# Mutating an antibody Fv against a Massilia DUF3617 protein

The target is a DUF3617 domain-containing protein from Massilia.

Target sequence: MKTIVLLGVLLSLASMAPANSQEDASGYTTLKGAYRTYSRGIGDPGDPTAADTKIMFSIDGKAAREMFDAMGKDVKDACTEGTGTRVRTKDQERLWCSRSKQGVYSCNFGFDLKSGKSIGGIVC

Starting Fv, numbered sequentially along each chain: VH: QVQLVQSGAEVKKPGASVKVSCKASGYIIELDPINWMRQAPGQGLEWMGWIYARQRETTYADKFQGRVTFTLDTSISTAYMELSRLRSDDTAVYYCARSYMLKGRPLNLSIWGQGTLVTVSS VL: DVVMTQSPLSLPVTLGQPASISCRSSQSVVTKNGINFLHWYLQKPGQSPQLLIYEASYRVSGVPDRFSGSGSGTDFTLKISRVEAEDVGVYYCMQTFGNSLTFGQGTKLEIK

The predicted pose of the binder on its target:
């Protein structure tokens, strides 16, 4: 069927319709997500550039659910407390996954592109 | 270039309502939260809440809960803040500001409107 | 709500001299992976606030390097190495960690 790019209302993610992960002939399952590059702080108000040295990802759907399910027990998360959102983390929140009250799964992570090290994505 | 342009100054009587507009250009307004702040004369900044249309979320600061309503008209790229049952201590400059939102969280307030003076007097 | 407390509230400074502004939060505003959701704004006379420093220590493009931010968790500092006339205004810290956004009371910087 099709690779889903998160139909955002954002730039590079220009895909719509029923966007689901599918296993293809190579044994890979497609996934939906978004990314943003940056160089300094994660909340840099400037636009991404080709010279950026870091990248953050947010993925959802089946992949995020499978990751969440495999990450052990829920943890307390100060920013989502009281919302019904369940959170699981690894590596000091450098891998951060959640399941919302509505059953929506999301995982966030990121890398320093110069070193290749995991540095996490946006979290609370 | 990204801009937020607010409606002009208003004078209101106690008990009335005011609706301040905030028109966005240079980006799609529903993609990022619009935050509302106010600043009474000679005083500091006070956050009133935000509207994030993409996630269908609106948050009001406790102080304003029940008196303030945020709305968005995407057809004209304009956000609105309506404050009801005005009192003299609601006299302030009201600001809109855009933030990045990622994973339901505003990161910082990078783009501000020019402010709208609302004067509440008898 | 996370309460932000600035000091001093009034800061007269001789032109060319350093200035330092403190901001404390009632709760930690740093994530476990080291992101401080603490930002500094300058409101020049008659203008809207403008973002100077985001995430405690990163200068926005175009902000002079005489401005620097430091700190983590609950205690933060904005420094100006040599105050210039254009630096006059009110400085605010603001946190975006909690469920609501809160500002410090503001520090009015003036040339004496």
């Amino acid at each position: 069927m099709k690779t889903i790019v998160l139909l955002g209302v954002l730039l590079s993610l220009a895909s719509m319709a029923p966007a689901n992960s599918q296993e293809d002939a190579s044994g890979y399952t497609t996934l939906k997500g978004a990314y943003r590059t940056y160089s300094r702080g994660i909340g840099d108000p400037g636009d991404p550039t080709a010279a950026d040295t870091k990248i953050m990802f947010s993925i959802d759907g089946k992949a995020a659910r499978e990751m969440f399910d495999a990450m052990g027990k829920d943890v307390k998360d100060a920013c989502t407390e009281g919302t019904g959102t369940r959170v699981r983390t690894k590596d000091q929140e450098r891998l951060w996954c959640s399941r919302s009250k509505q059953g929506v799964y999301s995982c966030n992570f990121g890398f320093d592109l110069k070193s290749g090290k995991s540095i996490g994505g946006i979290v609370c | 270039q990204v801009q937020l342009v607010q409606s002009g100054a208003e004078v209101k009587k106690p008990g009335a309502s005011v609706k301040v507009s905030c028109k966005a250009s240079g980006y799609i307004i529903e993609l990022d939260p619009i935050n509302w702040m106010r600043q009474a004369p000679g005083q500091g900044l006070e956050w009133m809440g935000w509207i994030y249309a993409r996630q269908r979320e609106t948050t009001y600061a406790d102080k304003f809960q029940g008196r303030v309503t945020f709305t968005l008209d995407t057809s004209i790229s304009t956000a609105y803040m309506e404050l009801s049952r005005l009192r003299s201590d609601d006299t302030a400059v009201y600001y809109c500001a855009r933030s990045y939102m990622l994973k339901g969280r505003p990161l910082n307030l990078s783009i501000w409107g020019q402010g709208t003076l609302v004067t509440v007097s008898s | 709500d996370v309460v932000m407390t600035q000091s001093p509230l009034s800061l007269p400074v001789t032109l060319g001299q350093p200035a330092s502004i403190s901001c404390r939060s009632s709760q930690s505003v740093v994530t476990k992976n080291g992101i401080n959701f603490l930002h500094w704004y300058l409101q020049k006379p008659g203008q809207s606030p403008q973002l100077l420093i985001y995430e405690a220590s990163y200068r926005v493009s175009g902000v002079p390097d005489r401005f620097s931010g430091s700190g983590s968790g609950t205690d933060f500092t904005l420094k100006i190495s040599r105050v210039e006339a254009e630096d006059v205004g009110v400085y605010y810290c603001m946190q975006t960690f909690g469920n609501s956004l809160t500002f410090g009371q503001g520090t009015k910087l003036e040339i004496k």

All structures and binding outcomes here were predicted computationally, and none was measured.

## CDR-H3 and its neighbours

The first design combined heavy R56→L, heavy K103→R and light N33→D. The short version: much better predicted binding. Heavy K103 had rested against target W96, S106 and N108. Arginine, with its broader hydrogen-bonding head, stayed on W96 and N108, formed salt bridges with target D77 and E93, and bonded to the backbone of E93 and I122.

Heavy L56 reached target V104, where arginine had made no lasting contact. Light D33 turned a glancing touch into packing against target I122 and V123, with hydrogen bonds to the V123 backbone. The Fv also shifted, and no single mutation could take the credit. All three were carried forward.

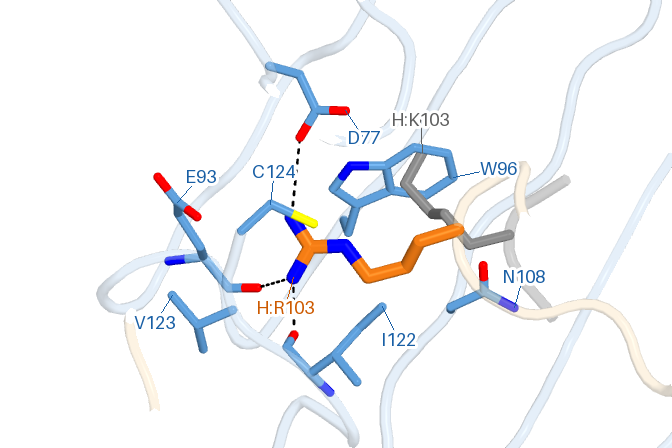
Heavy K103→R near target D77, E93, W96 and N108, with the old binder laid onto the new pose (old side chain gray, new orange, target blue). In every panel, a dashed line is a polar contact in that particular model; a bond that most other predictions lack is treated as absent in the text.

Heavy L102→Y, compared with the best design so far, was predicted to enhance affinity. Like leucine, tyrosine lay against target I42, M56, N108 and I122, but it also hydrogen-bonded to the backbone of F109 and G120. Its hydroxyl probably satisfied polar groups bordering a greasy patch. Heavy R103 meanwhile lost its salt bridges and gained bonds to the backbone of target R94 and N108. This mutation was kept too.

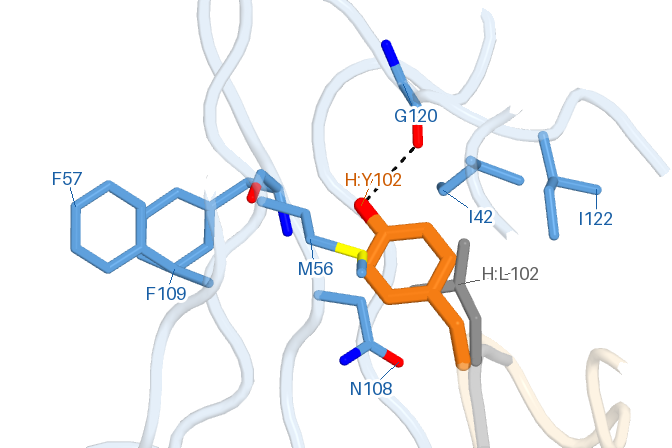
Heavy L102→Y among target I42, M56, F109 and G120.

Heavy Y100→R left the modelled Fv about as sticky as the best design so far. Both side chains leaned on target R36. Arginine added hydrogen bonds to the backbone of target G43 and D44, but repulsion from R36 may have cancelled the benefit. Tyrosine stayed.

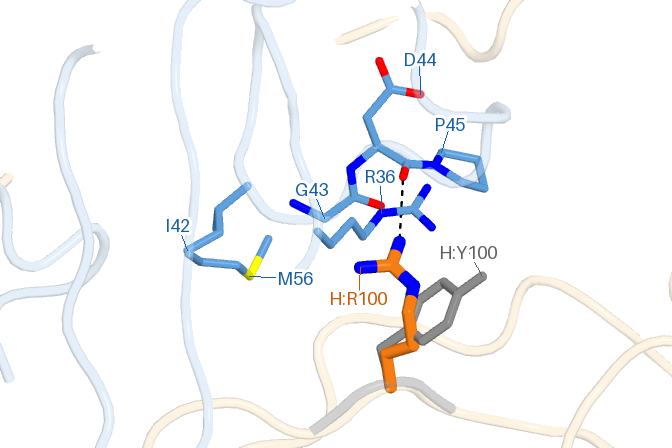
Heavy Y100→R beside target R36, G43 and D44.

The design with heavy Y102→L, light D33→I and light Y58→Q was a far weaker predicted binder than the best so far. In a shifted pose, heavy L102 touched only target I122 and V123, without tyrosine's hydrogen bonds. Light I33 traded aspartate's hold on those residues for contact with target C124, and light Q58 lost the ring's packing against target R40 and G41. Any of these losses could have contributed.

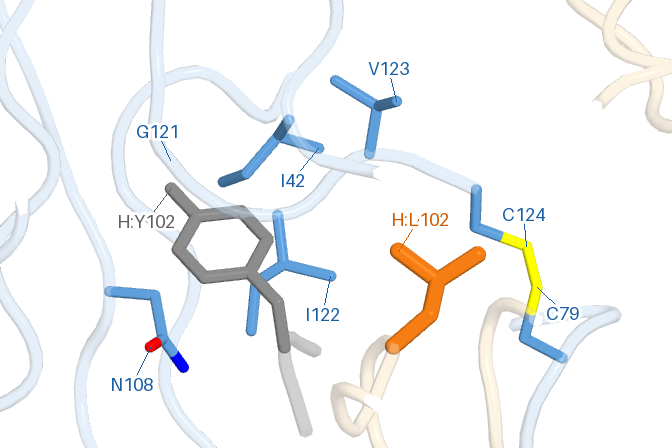
Heavy Y102→L with target I42, N108, I122 and V123.

With heavy G26→W, R54→S and R103→W, predicted binding went down sharply. Heavy R54 had hydrogen-bonded to target S58 and paired with D60, whereas the short serine held neither. Heavy W103 still lay against target W96 and N108 and bonded to S106, but arginine's backbone bonds vanished. The Fv moved, and heavy Y102 lost much of its packing. Heavy position 26 made no stable contact either way.

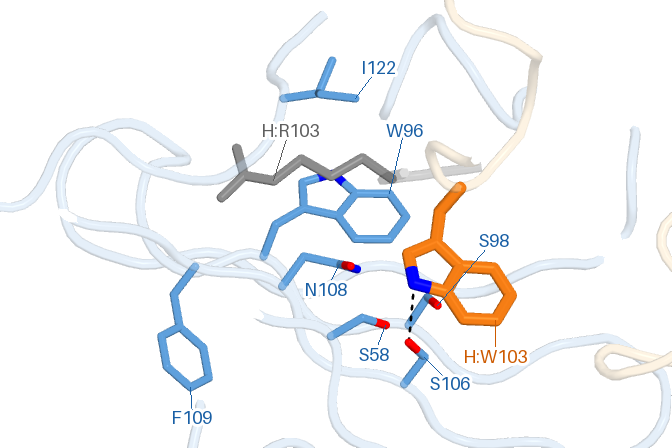
Heavy R103→W near target W96, S106 and N108.

For heavy Y102→I, heavy R103→M and light K32→Q, the short version was much worse expected binding. Heavy I102 still touched target M56 and I122, and heavy M103 still touched W96 and N108, but neither side chain replaced the old backbone hydrogen bonds. Light Q32 kept lysine's contacts and added a bond to the target C124 backbone, apparently too little to compensate.

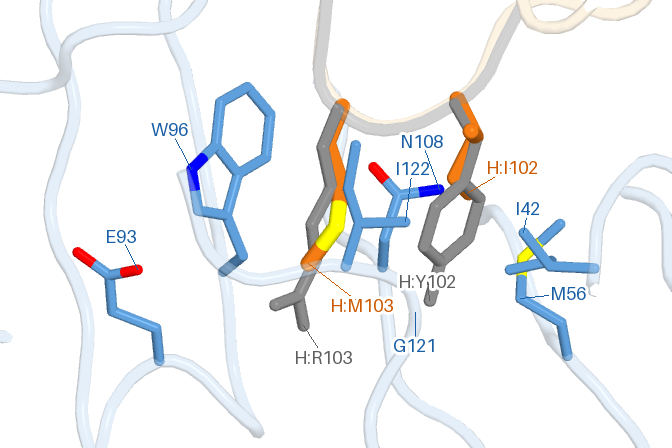
Heavy R103→M and Y102→I among target M56, W96, N108 and I122.

## The light-chain contacts and CDR-H3

Heavy R105→M, light T31→V and light I35→M were together predicted to roughly preserve the affinity of the best design so far. Heavy M105 stayed against target C79 without arginine's bond to its backbone. Light V31 only grazed target I122, where threonine had packed, while light M35 kept I122 and added I42. Either these positions were tolerant or small effects cancelled. None of the mutations was kept.

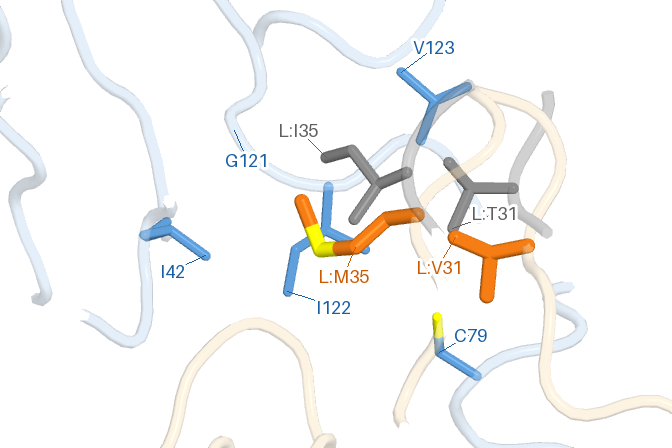
Light I35→M and T31→V near target I42, I122 and V123.

Heavy Y102→K, light Y58→G and light N99→F made the Fv much less sticky in the prediction. No reliable pose emerged, so new contacts could not explain the result. The mutations removed the heavy-chain ring beside target M56, the light-chain ring against target R40 and G41, and the amide that had bonded to the target E81 backbone.

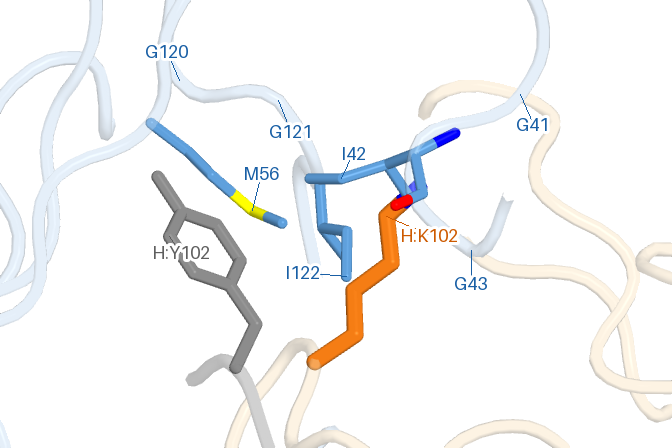
Heavy Y102→K laid onto the earlier design's pose, near target I42, M56 and I122.

The heavy R103→L design, set against the best so far, was a far weaker computed binder. Leucine packed against target W96, N108 and I122, but could not reproduce arginine's hydrogen bonds to the backbone of E93, R94, N108, G120 and I122. Heavy Y102 and light D33 also lost bonds to the target backbone. Since this mutation came alone, it suggested that the site needed arginine's polar head as well as bulk.

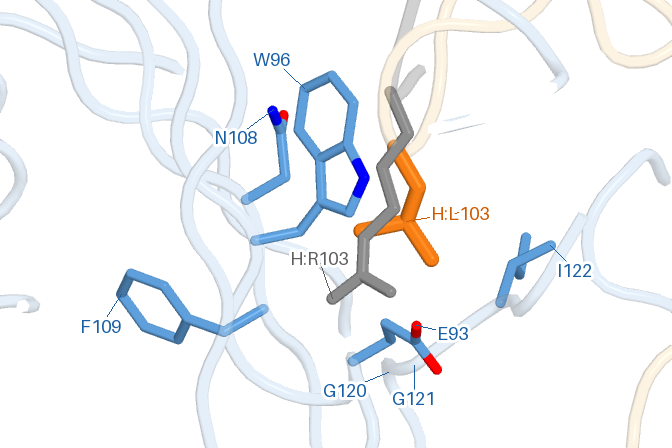
Heavy R103→L with target E93, W96, N108 and I122.

With heavy G104→S, light Y54→D and light R59→K, modelled binding fell steeply. Light Y54, a framework residue, had covered target G41, G43, D44 and P45, light R59 had bonded through its backbone to target R40, and heavy G104 had only brushed the target. Aspartate near target D44 might have been repelled, but the new pose was too uncertain to tell.

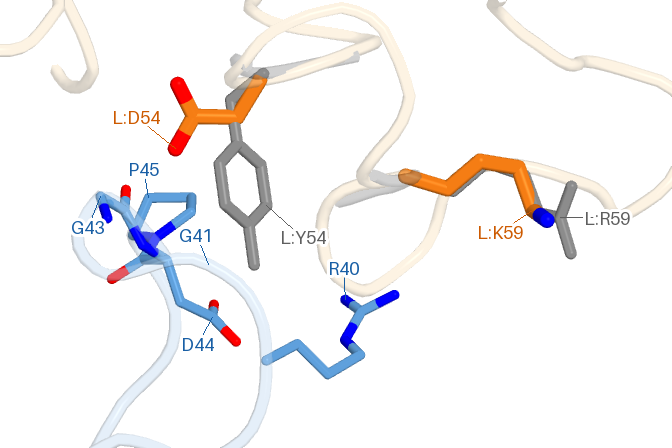
Light Y54→D and R59→K beside target R40, G41, D44 and P45.

Heavy R54→H, light Y54→H and light Y58→Q gave, in short, much worse predicted binding. The old residues had paired with target D60 and covered the target loop from R40 to P45. Histidine, short and mostly neutral, may have replaced the salt bridge poorly, and losing both tyrosines may have loosened the loop contact. There was no dependable pose to check this against.

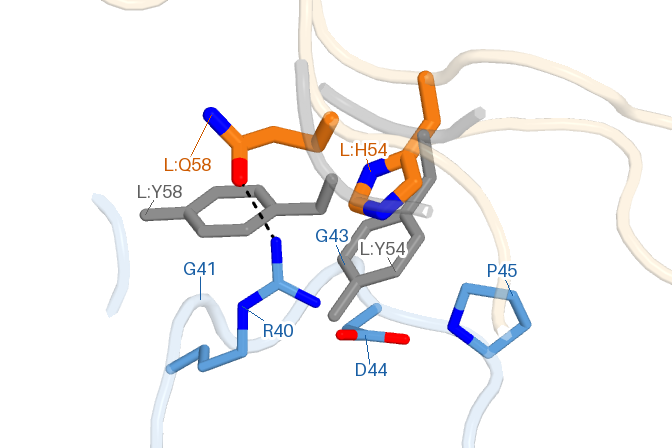
Light Y54→H and Y58→Q near target R40, G41, D44 and P45.

Heavy Y102→F, heavy R103→M and light V60→Y were predicted to greatly reduce affinity compared with the best design so far. Heavy F102 stayed on target I42, M56 and I122, and heavy M103 on target W96, but both positions lost their hydrogen bonds. Light Y60 did not keep valine's contact with target P45. Packing alone again seemed insufficient.

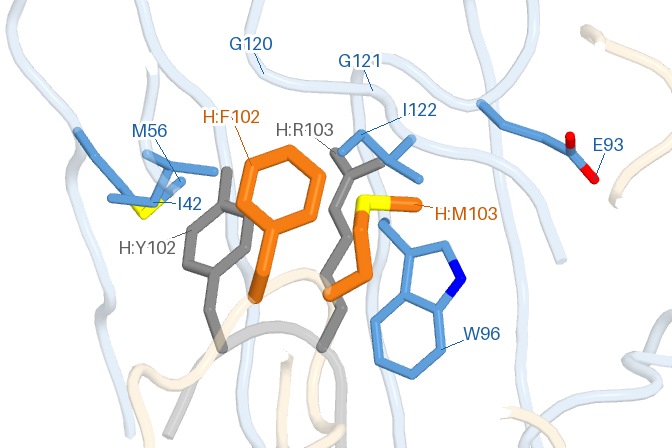
Heavy R103→M and Y102→F among target I42, M56, W96 and I122.

Heavy Y102→M, light I35→N and light E55→Y rendered the modelled Fv far less sticky. The pose changed, leaving heavy M102 on target V123 alone and moving light N35 from target I122 to C124. Light E55 had hydrogen-bonded to the backbone of target I42 and G43, a good match for a carboxylate, whereas tyrosine merely grazed V123 and C124. Losing two anchors together may have let the Fv slide.

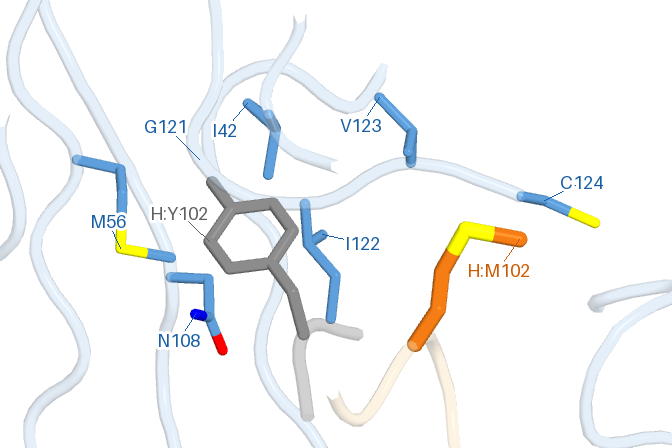
Heavy Y102→M with target I42, M56, I122 and V123.

The design carrying heavy Y102→V, heavy G104→K and light E55→G was a much weaker predicted binder than the best so far. The Fv again sat differently, with heavy V102 on target V123 and C124, away from tyrosine's patch. Light G55 had no side chain to hold the target loop. Heavy K104 reached target T80 and T85, which apparently did not repay those losses.

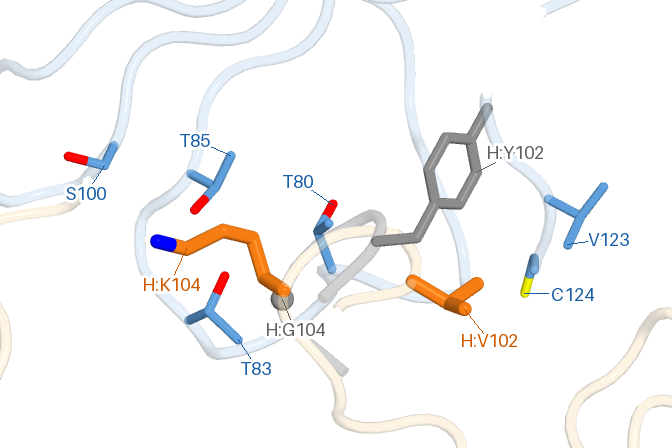
Heavy Y102→V and G104→K near target T80, T85, V123 and C124, with the old binder laid onto the new pose.

## Around the target's C-terminal tail

With heavy Y102→F alone, predicted binding went down. Phenylalanine kept the packing against target I42, M56, N108 and I122, but lost the bonds to the F109 and G120 backbone. Because the two side chains differ only by a hydroxyl, this was the cleanest evidence that the group helped.

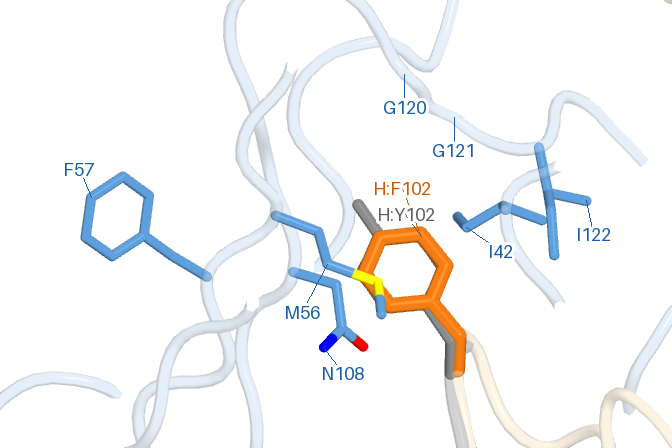
Heavy Y102→F among target I42, M56, N108 and G120.

The short version for light D33→H: much worse computed binding. Histidine still touched target V123, but lost aspartate's packing against I122 and its bond to the V123 backbone. Light T31 also came off target I122. The ring probably fitted this stretch less well than a compact hydrogen-bond acceptor did.

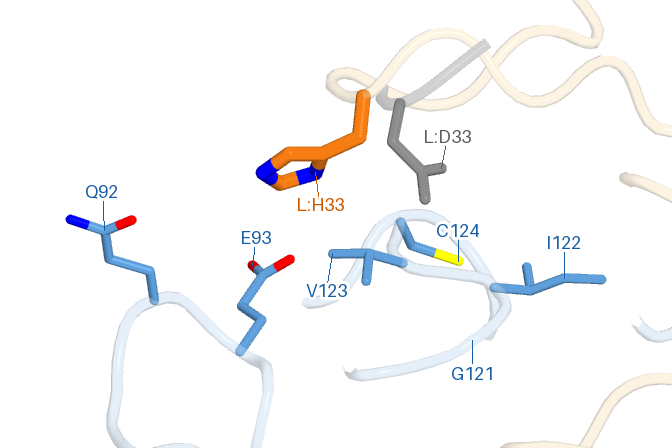
Light D33→H beside target I122, V123 and C124.

Light D33→K, compared with the best design so far, was predicted to reduce affinity sharply. Lysine only skimmed target Q92, E93, V123 and C124, and formed no salt bridge with E93. The Fv shifted, and heavy Y102 lost its bond to the target G120 backbone. Lysine's charged tip cannot accept a hydrogen bond, which may explain why it did not replace aspartate.

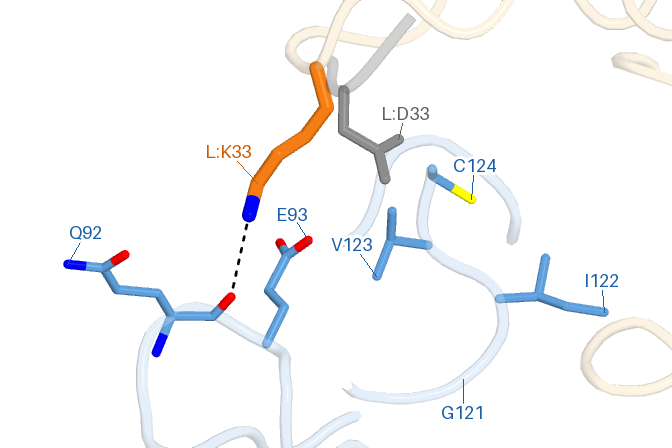
Light D33→K near target Q92, E93, V123 and C124.

## What this target wants from a binder

The best design overall was the second, carrying heavy R56→L, heavy L102→Y, heavy K103→R and light N33→D. It was predicted to bind far better than the starting Fv, with a confidently modelled interface.

Final Fv: VH: QVQLVQSGAEVKKPGASVKVSCKASGYIIELDPINWMRQAPGQGLEWMGWIYARQLETTYADKFQGRVTFTLDTSISTAYMELSRLRSDDTAVYYCARSYMYRGRPLNLSIWGQGTLVTVSS VL: DVVMTQSPLSLPVTLGQPASISCRSSQSVVTKDGINFLHWYLQKPGQSPQLLIYEASYRVSGVPDRFSGSGSGTDFTLKISRVEAEDVGVYYCMQTFGNSLTFGQGTKLEIK

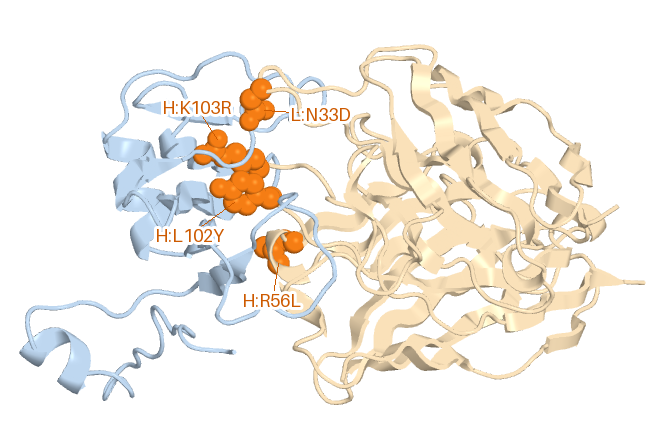
The whole final complex, with the target pale blue, the binder pale orange and the side chains that differ from the start as orange spheres.

The predictions favored side chains that both packed against the target and hydrogen-bonded to its backbone. Single mutations supported three: tyrosine at heavy 102, with its ring on target I42, M56 and I122; arginine at heavy 103, beside target W96 and N108; and aspartate at light 33, against target I122 and V123. Hydrophobic replacements at the two heavy positions fared worse, as did histidine or lysine at light 33.

Less directly, since they changed only in combinations, the predictions favored heavy R54 by target D60, heavy L56 on target V104, and light Y54, E55 and Y58 along the target loop from R40 to P45. Heavy 100 and 105 and light 31 and 35 tolerated the mutations tried, without a gain. The main thing to avoid, by these predictions, was trading the central backbone hydrogen bonds for hydrophobic contact alone.